An antibody Fv against the C-terminal domain of ribosomal protein uL11

The surface this antibody covers is mostly loop, bordered by short stretches of strand and part of a helix. It mixes lysines and acidic residues with glycines and methionines, and belongs to a protein containing the C-terminal domain of large ribosomal subunit protein uL11.

Target sequence: MPVIVTVDTDTKDFKVEIGTPTVAALIAKETGIEKGSKMPGKEMAGDISFDSLVKVARLKMPSLKVKSLKSAVKTVIGTCVSMGISIDGKNPKEVLAEIDSGKYDDYLEKAT

Starting design: VH: QVQLQESGPGLVKPSQTLSLTCSFSGFSLSTGYVELGWIRQPSGKGLEWLAYIDTDGDTYYNPSLKSRLTISKDTSKNQVSLKITSVTAADTAVYFCARDLRYSPAYWGQGTLVTVSS VL: DIQMTQSTSSLSASVGDRVTITCRASQRIYNYLAWYQQKPGKAVKLLIYYTNFLQSGVPSRFSGSGSGTDYTLTISSLQQEDFATYFCQQVRRRPLTFGQGTKLEIK

This is the structural model for those sequences.
Amino acid sequence: MPVIVTVDTDTKDFKVEIGTPTVAALIAKETGIEKGSKMPGKEMAGDISFDSLVKVARLKMPSLKVKSLKSAVKTVIGTCVSMGISIDGKNPKEVLAEIDSGKYDDYLEKAT
Amino acid sequence: QVQLQESGPGLVKPSQTLSLTCSFSGFSLSTGYVELGWIRQPSGKGLEWLAYIDTDGDTYYNPSLKSRLTISKDTSKNQVSLKITSVTAADTAVYFCARDLRYSPAYWGQGTLVTVSS
Amino acid sequence: DIQMTQSTSSLSASVGDRVTITCRASQRIYNYLAWYQQKPGKAVKLLIYYTNFLQSGVPSRFSGSGSGTDYTLTISSLQQEDFATYFCQQVRRRPLTFGQGTKLEIK
């Protein structure tokens, strides 16, 4: 969990807040892995369902500062690539190309 | 329909370079994402992965053969080629072209026999 | 490298039988396992990917299961066209490696 520390330099007070988990941390939680792959192009670390991936994207939308769920999903898929995480057994690069082709547009509209 | 067809020399002499070409149709190596490459099977033996090239042009080689292998693509001709240098009798095998994503469905050609013999 | 072992090299069964073919990995492969069918003179055919996802166009009598290092392919009711050699492949880590094959002979 990221921790946000705000310090008031005039009063010497500080405030500790728990920020939203990173995309990587949420993926690790959903997949049950401790960390991503050390060799993402050569070794896989785990698998996430598409539904869980969309759930992560929804949770992170405010932090990602994107205008659409489709954009948020693409960002989360990008993290899957770097972590070595498959999506319903498929290569995340393949899923990303499917998103770009519009295959999931109806699903993502309804999930918005 | 995804189709893959291997083309090779049939017979190659020891120490020469083996050149193989895979012609494909029904998909693109310039859009989307796929990996395409080569697997071989010596007579009566198991399958051995050799090399893949992906849509982005990244190459992946079996480290046991890496120094002898070169994979390349020609997207304008819908072809992927493999060269194996310094061949020996151990390189005699049926060579398959395959479309393989690391854990996605694979399509295979029918294979082409290459014999290394003097 | 991850070694894949199919302990049974050949198996005989009759049409209608339930057949199970096993595959063992030298280390955990986290369900990154595919099954292939090879017939002489034919292109190799993908049956199952990621342990238990059925490839499009493959009959539903084929199924996969397993976890950790131990994986199985099951044919629920063997048909005459299922005479073939079956290979597993791990796709967890490069180099991608295959089992030695199990030849299914129909009695």

All structures and binding outcomes here are computed predictions, not measurements. Binder residues are marked VH or VL and numbered sequentially along each chain; unmarked residues belong to the target. Each design is compared with the template it is made from, the best design so far.

Problem: VH Y103 in CDR-H3 rests against M44, K90 and N91, and VL F53 in CDR-L2 against D88 and G89. What consequence do VH Y103S and VL F53R together have for binding?

Solution: Predicted binding becomes stronger, and both changes enter the template. The serine only grazes K90 and N91, while the arginine lies against D88 and hydrogen bonds to its backbone. VH Y33 also gains contact with E94. A positive charge plausibly suits this acidic spot, but neither change can take the credit alone.

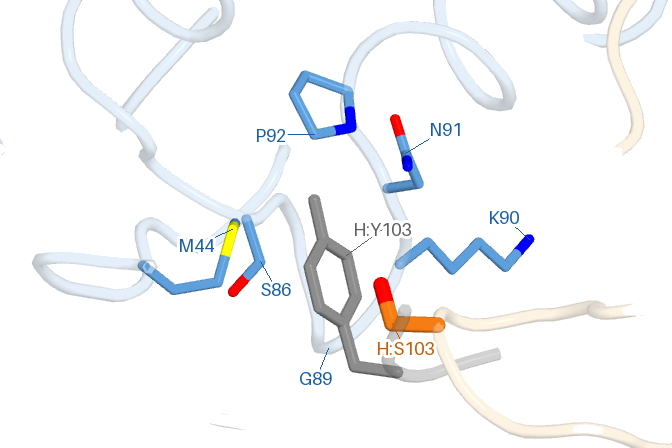
VH Y103S near M44, K90 and N91, with the old side chain gray, the new one orange and target residues blue. Each close-up shows one of several predicted models, with close polar atoms joined by dashes; the text goes by what most predictions agree on, which may be fewer bonds.

Problem: VH Y60 in CDR-H2 has no lasting contact with the target. Does VH Y60D hurt binding?

Solution: No, it is predicted to help, and the template takes it on. The aspartate forms a salt bridge with K42, which probably outweighs the loss of a hydrogen bond from VL R94 to the G41 backbone.

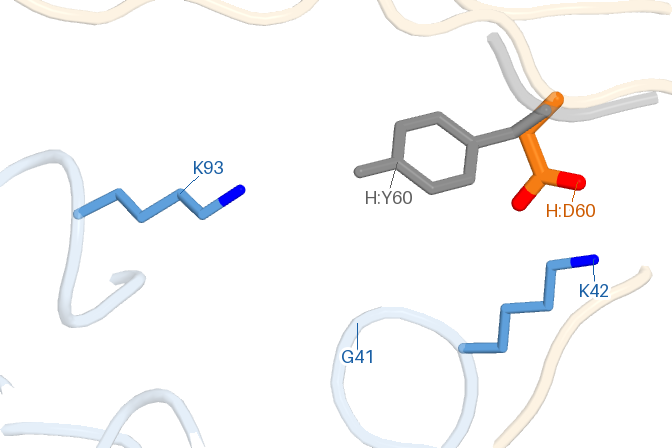
VH Y60D with G41, K42 and K93.

Problem: VH Y33 in CDR-H1 lies against K93 and E94 on the helix. What is the expected effect of VH Y33P?

Solution: It is expected to diminish binding greatly, and is dropped. Proline still touches both residues and adds A97, so the contacts do not explain the loss. Its rigid backbone may distort the CDR.

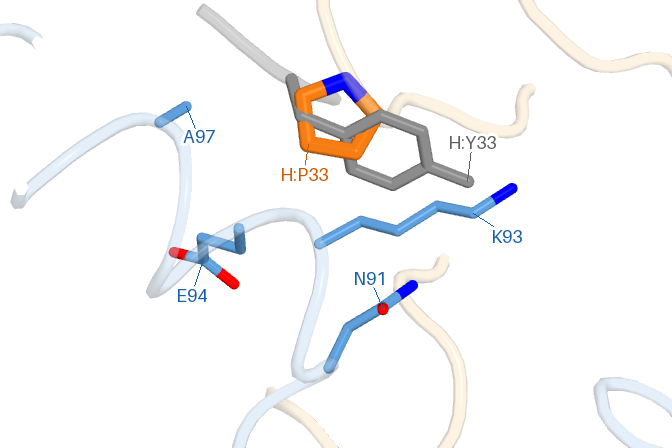
VH Y33P with K93, E94 and A97.

Problem: VH D54 in CDR-H2 just brushes K93. VL R92 in CDR-L3 touches E43 and M44, forms a salt bridge with E43, and hydrogen bonds to the M44 backbone through both its side chain and its backbone. Do VH D54Q and VL R92V leave the target bound more firmly?

Solution: No, far less firmly in the prediction, so the template stands. Glutamine still brushes K93, valine keeps only the backbone bond, and VH Y33 gains a hydrogen bond to N91. Losing the arginine's contacts is a plausible cost, though the two changes are not separated here.

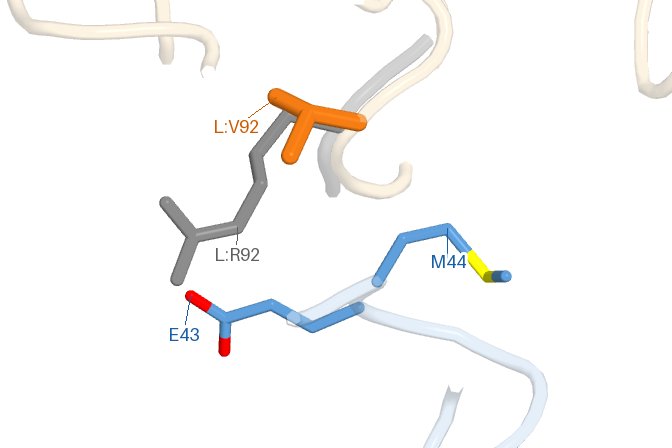
VL R92V with E43 and M44.

Problem: VH E35 in CDR-H1 makes glancing contact with N91. What does VH E35L do to the interaction?

Solution: Nothing notable; the modelled interaction holds, and the template keeps glutamate. Leucine has no persistent contact. Elsewhere, VH R102 gains a salt bridge and a backbone hydrogen bond with E94 but approaches the positive K90, so attraction and repulsion may cancel.

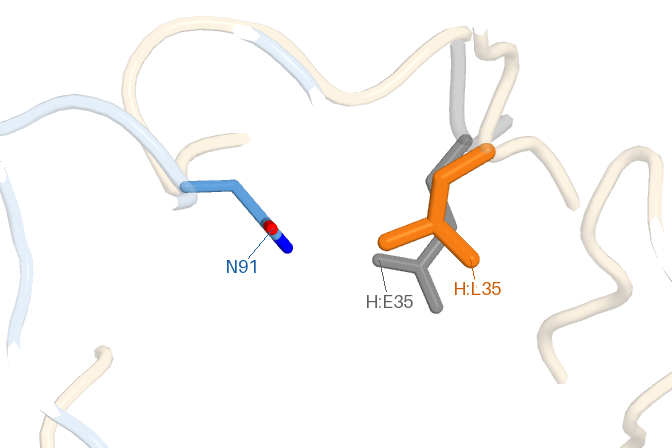
VH E35L with N91.

Problem: VH D60 pairs with K42, and VL R92 engages E43 and M44. Do VH D60E and VL R92Y weaken or strengthen binding?

Solution: They weaken predicted binding, and neither is kept. Glutamate hardly reaches K42. Tyrosine touches E43 and M44, hydrogen bonds to E43 and retains the backbone bond to M44, while VL Y32 stops leaning on G46. Both changed positions lose their salt bridges, and either loss could be responsible.

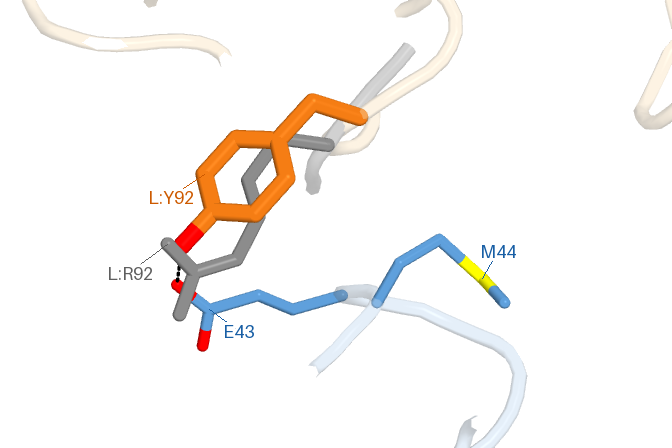
VL R92Y with E43 and M44.

Problem: VL Y32 in CDR-L1 sits against M44, G46 and S86, hydrogen bonding to S86 and the G46 backbone. What consequence does VL Y32F have?

Solution: Computed binding becomes stronger, and phenylalanine joins the template. The ring stays against M44 and G46 without the hydrogen bonds. Burying a hydroxyl means stripping away its water, and those bonds may not have repaid that cost.

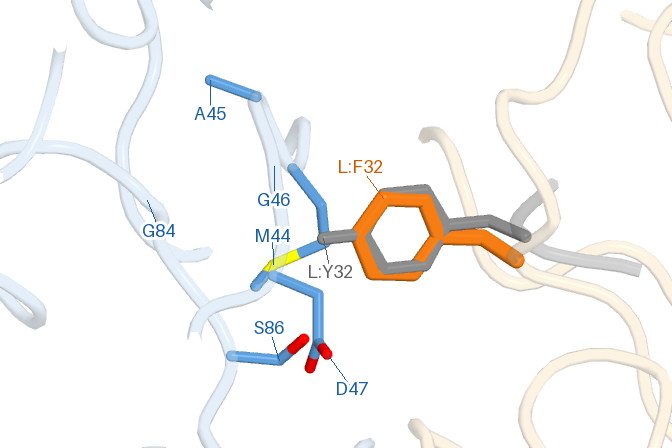
VL Y32F with M44, G46 and S86.

Problem: VL R92 still has its salt bridge with E43 and its hydrogen bonds to the M44 backbone. Does VL R92S hurt binding?

Solution: Yes, it is predicted to hurt, so arginine stays. Only the bond between the backbones survives. Serine is uncharged and probably too short to replace the rest.

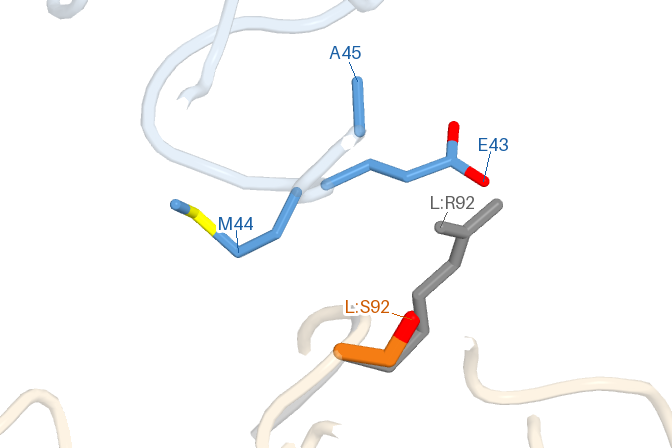
VL R92S with E43, M44 and A45.

Problem: With VL R92 again engaging E43 and M44, what is the expected effect of VL R92L?

Solution: It is expected to diminish binding, and is set aside. Leucine keeps the backbone bond and nestles against M44, but that hydrophobic contact apparently cannot replace the arginine's salt bridge and side-chain hydrogen bond.

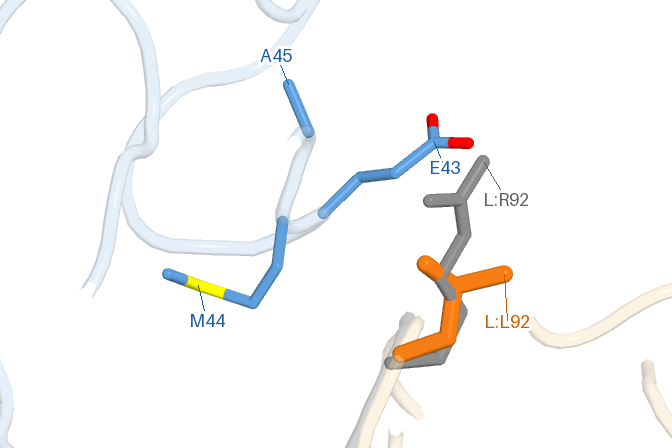
VL R92L with E43, M44 and A45.

Problem: VL F32 rests on M44 and G46, and VL Y50 in CDR-L2 on D47. Do VL F32P and VL Y50K leave the target bound more firmly?

Solution: No, the prediction is for a far looser hold, and both changes are discarded. The binder cannot be placed on the target reliably, so there are no new contacts to interpret. Removing both rings may strip away too much support, but the blame cannot be divided.

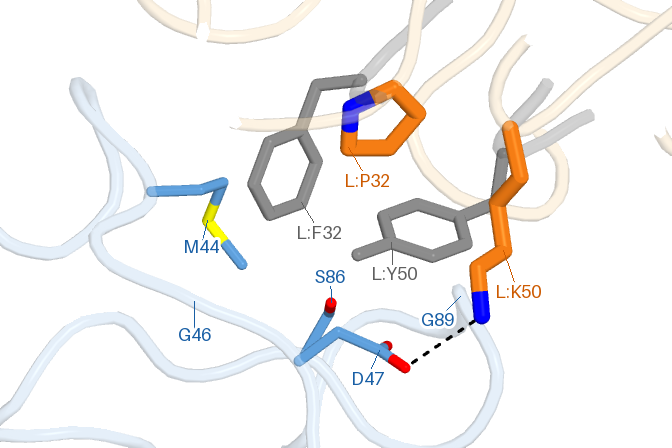
VL Y50K and VL F32P with M44, G46 and D47.

Problem: VL R53 now forms a salt bridge with D47, besides touching D88 and hydrogen bonding to its backbone. What does VL R53S do to the interaction?

Solution: It loosens the modelled interaction, and the template is unchanged. Serine makes no sustained contact, presumably lacking the reach and charge to engage these aspartates.

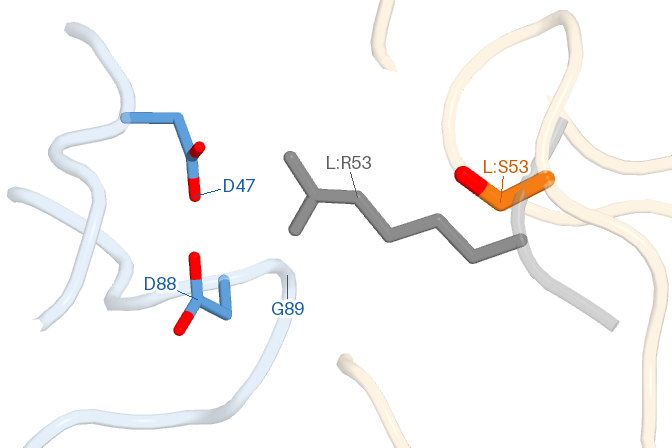
VL R53S with D47, D88 and G89.

Problem: Starting again from VL R53 and its contacts with D47 and D88, does VL R53Y weaken or strengthen binding?

Solution: It weakens predicted binding and is not kept. Tyrosine hydrogen bonds to D47 and lies against D88 and G89, and VH S103 gains a hydrogen bond to E94. Since both a small and a large neutral residue fall short, charge is the likely advantage of arginine.

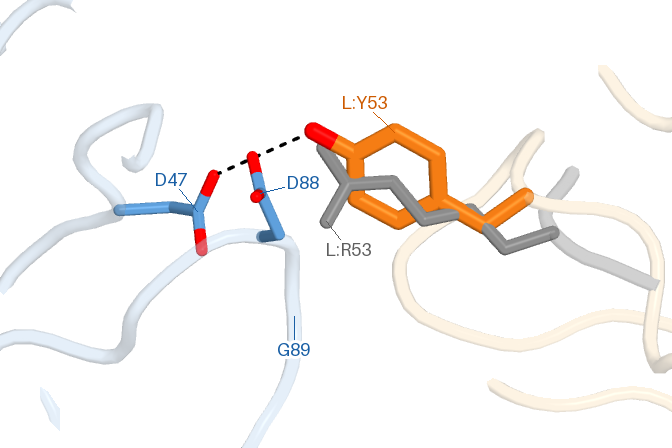
VL R53Y with D47, D88 and G89.

Problem: VL F32 presses its ring against M44 and G46. What consequence does VL F32H have?

Solution: Computed binding becomes much weaker, so phenylalanine stays. Histidine touches the same residues, and the contacts alone do not explain the drop. Taken with the tyrosine result, it suggests that this site prefers a nonpolar ring.

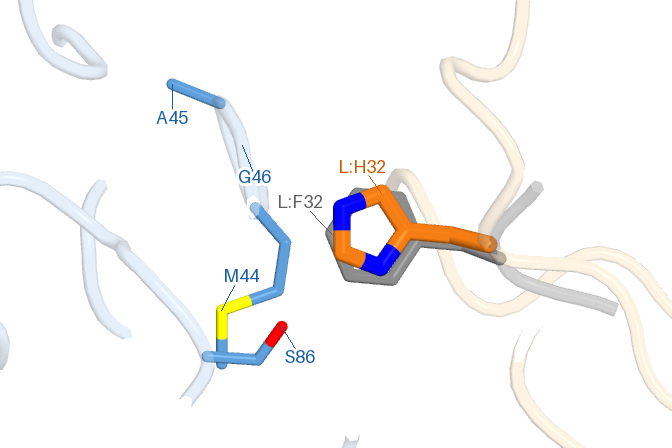
VL F32H with M44, G46 and S86.

Problem: In CDR-H3, VH R102 currently has no consistent contact, and VH S103 skims S86, G89, K90 and N91. Do VH R102N and VH S103T hurt binding?

Solution: No, predicted binding is essentially unchanged, and the template stays as it is. Asparagine lightly touches G89, K90 and E94. Threonine hydrogen bonds to the G89 backbone and sits against K90 and N91. These added contacts bring no evident net benefit.

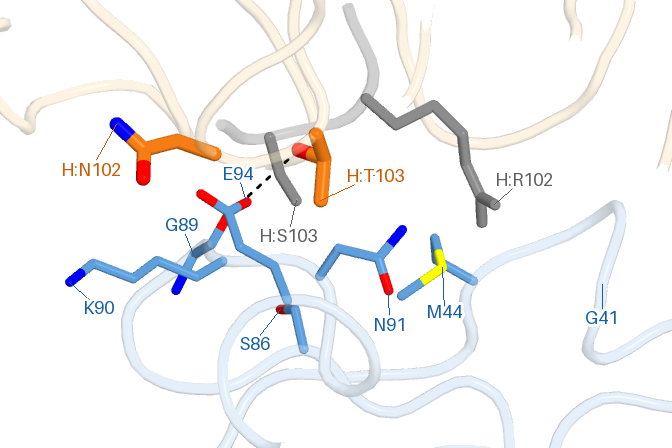
VH S103T and VH R102N with G89, K90, N91 and E94.

Problem: VL Y50 lies against D47. What is the expected effect of VL Y50F?

Solution: It is expected to have about no effect, and tyrosine is retained. Phenylalanine touches D47 and G89, and VL R53 gains a salt bridge with D88. The hydroxyl seems dispensable here.

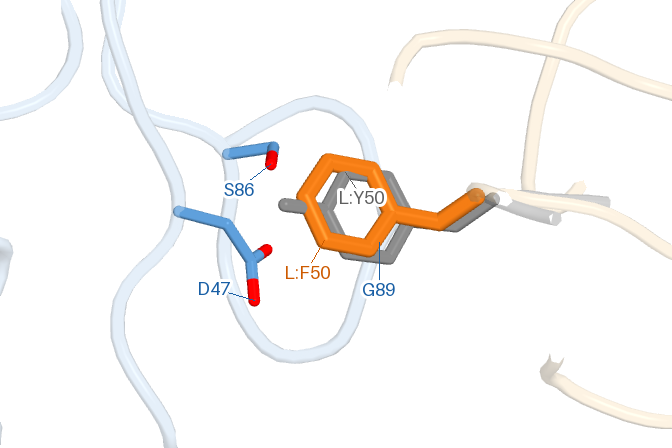
VL Y50F with D47, S86 and G89.

Problem: VL R92 reaches E43 and the M44 backbone with its side chain. Does VL R92A leave the target bound more firmly?

Solution: No, less firmly as modelled, and the template keeps arginine. Alanine preserves only the backbone bond to M44. Every replacement tried here keeps that bond, which points to the arginine side chain as the difference.

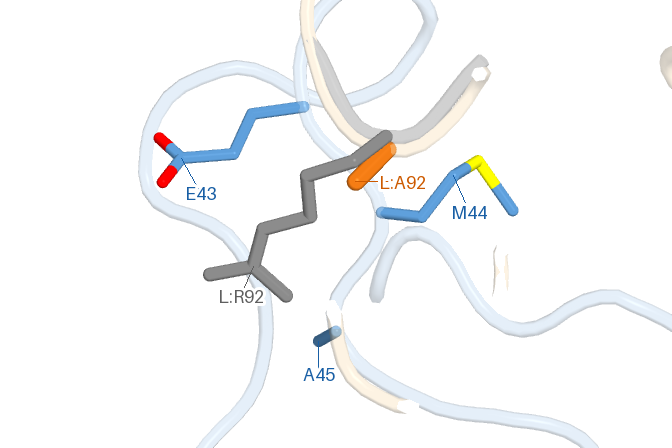
VL R92A with E43, M44 and A45.

Problem: VH P105 in CDR-H3 makes no stable contact with the target. What does VH P105D do to the interaction?

Solution: It tightens the predicted interaction and enters the template. Aspartate forms a salt bridge with K90, although it also sits near the negative E94 and E98. New hydrogen bonds link VH R102 to the K42 backbone, VH S103 to E94, and the VH S104 backbone to that of G89, while VL R53 no longer leans on D88. The charge pair and a loop freed from proline may both contribute.

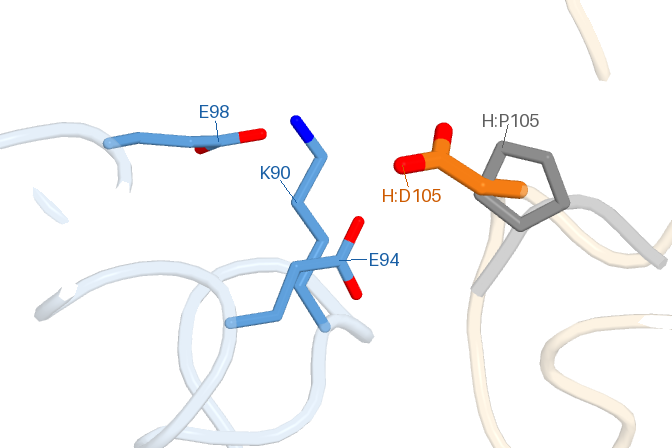
VH P105D with K90, E94 and E98.

This last template is the best design overall. It carries VH Y60D, VH Y103S, VH P105D, VL Y32F and VL F53R, and is predicted to bind far better than the start, with a confidently modelled interface.

Final design: VH: QVQLQESGPGLVKPSQTLSLTCSFSGFSLSTGYVELGWIRQPSGKGLEWLAYIDTDGDTDYNPSLKSRLTISKDTSKNQVSLKITSVTAADTAVYFCARDLRSSDAYWGQGTLVTVSS VL: DIQMTQSTSSLSASVGDRVTITCRASQRIYNFLAWYQQKPGKAVKLLIYYTNRLQSGVPSRFSGSGSGTDYTLTISSLQQEDFATYFCQQVRRRPLTFGQGTKLEIK

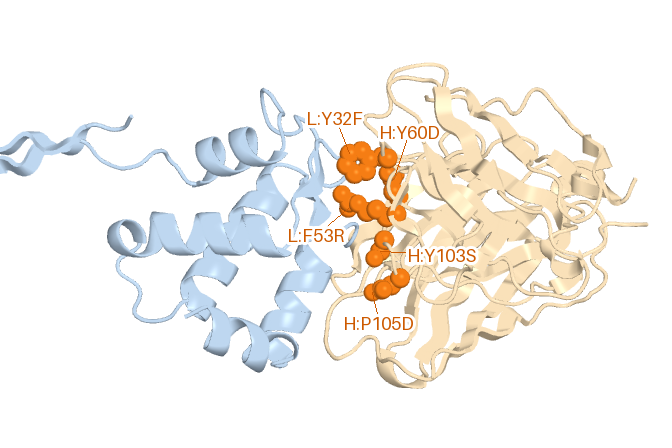
The whole final complex, with the target pale blue, the binder pale orange and side chains that differ from the start as orange spheres.

So what does this target want? Along the stretch from G41 to D47, the predictions favor positive charges around a nonpolar ring. Arginine is preferred at VL 92, facing E43 and the M44 backbone, and at VL 53, facing D47. Phenylalanine is preferred at VL 32, over M44 and G46, while either tyrosine or phenylalanine serves at VL 50. VL R93 and VL R94 also grip this stretch, though neither is varied.

Opposite the target's lysines, the predictions favor aspartate: at VH 105 for K90, and at VH 60 for K42, although that salt bridge is not among the final model's contacts. Tyrosine at VH 33 covers the helix, and a small polar residue is acceptable at VH 103, where it is only tested alongside other changes.

The things to avoid, on these predictions, are neutral replacements for VL R92 or VL R53, histidine at VL 32, proline at VH 33, and proline at VL 32 combined with lysine at VL 50. Extra contacts alone are a poor guide, since several designs gain them with no improvement in predicted binding.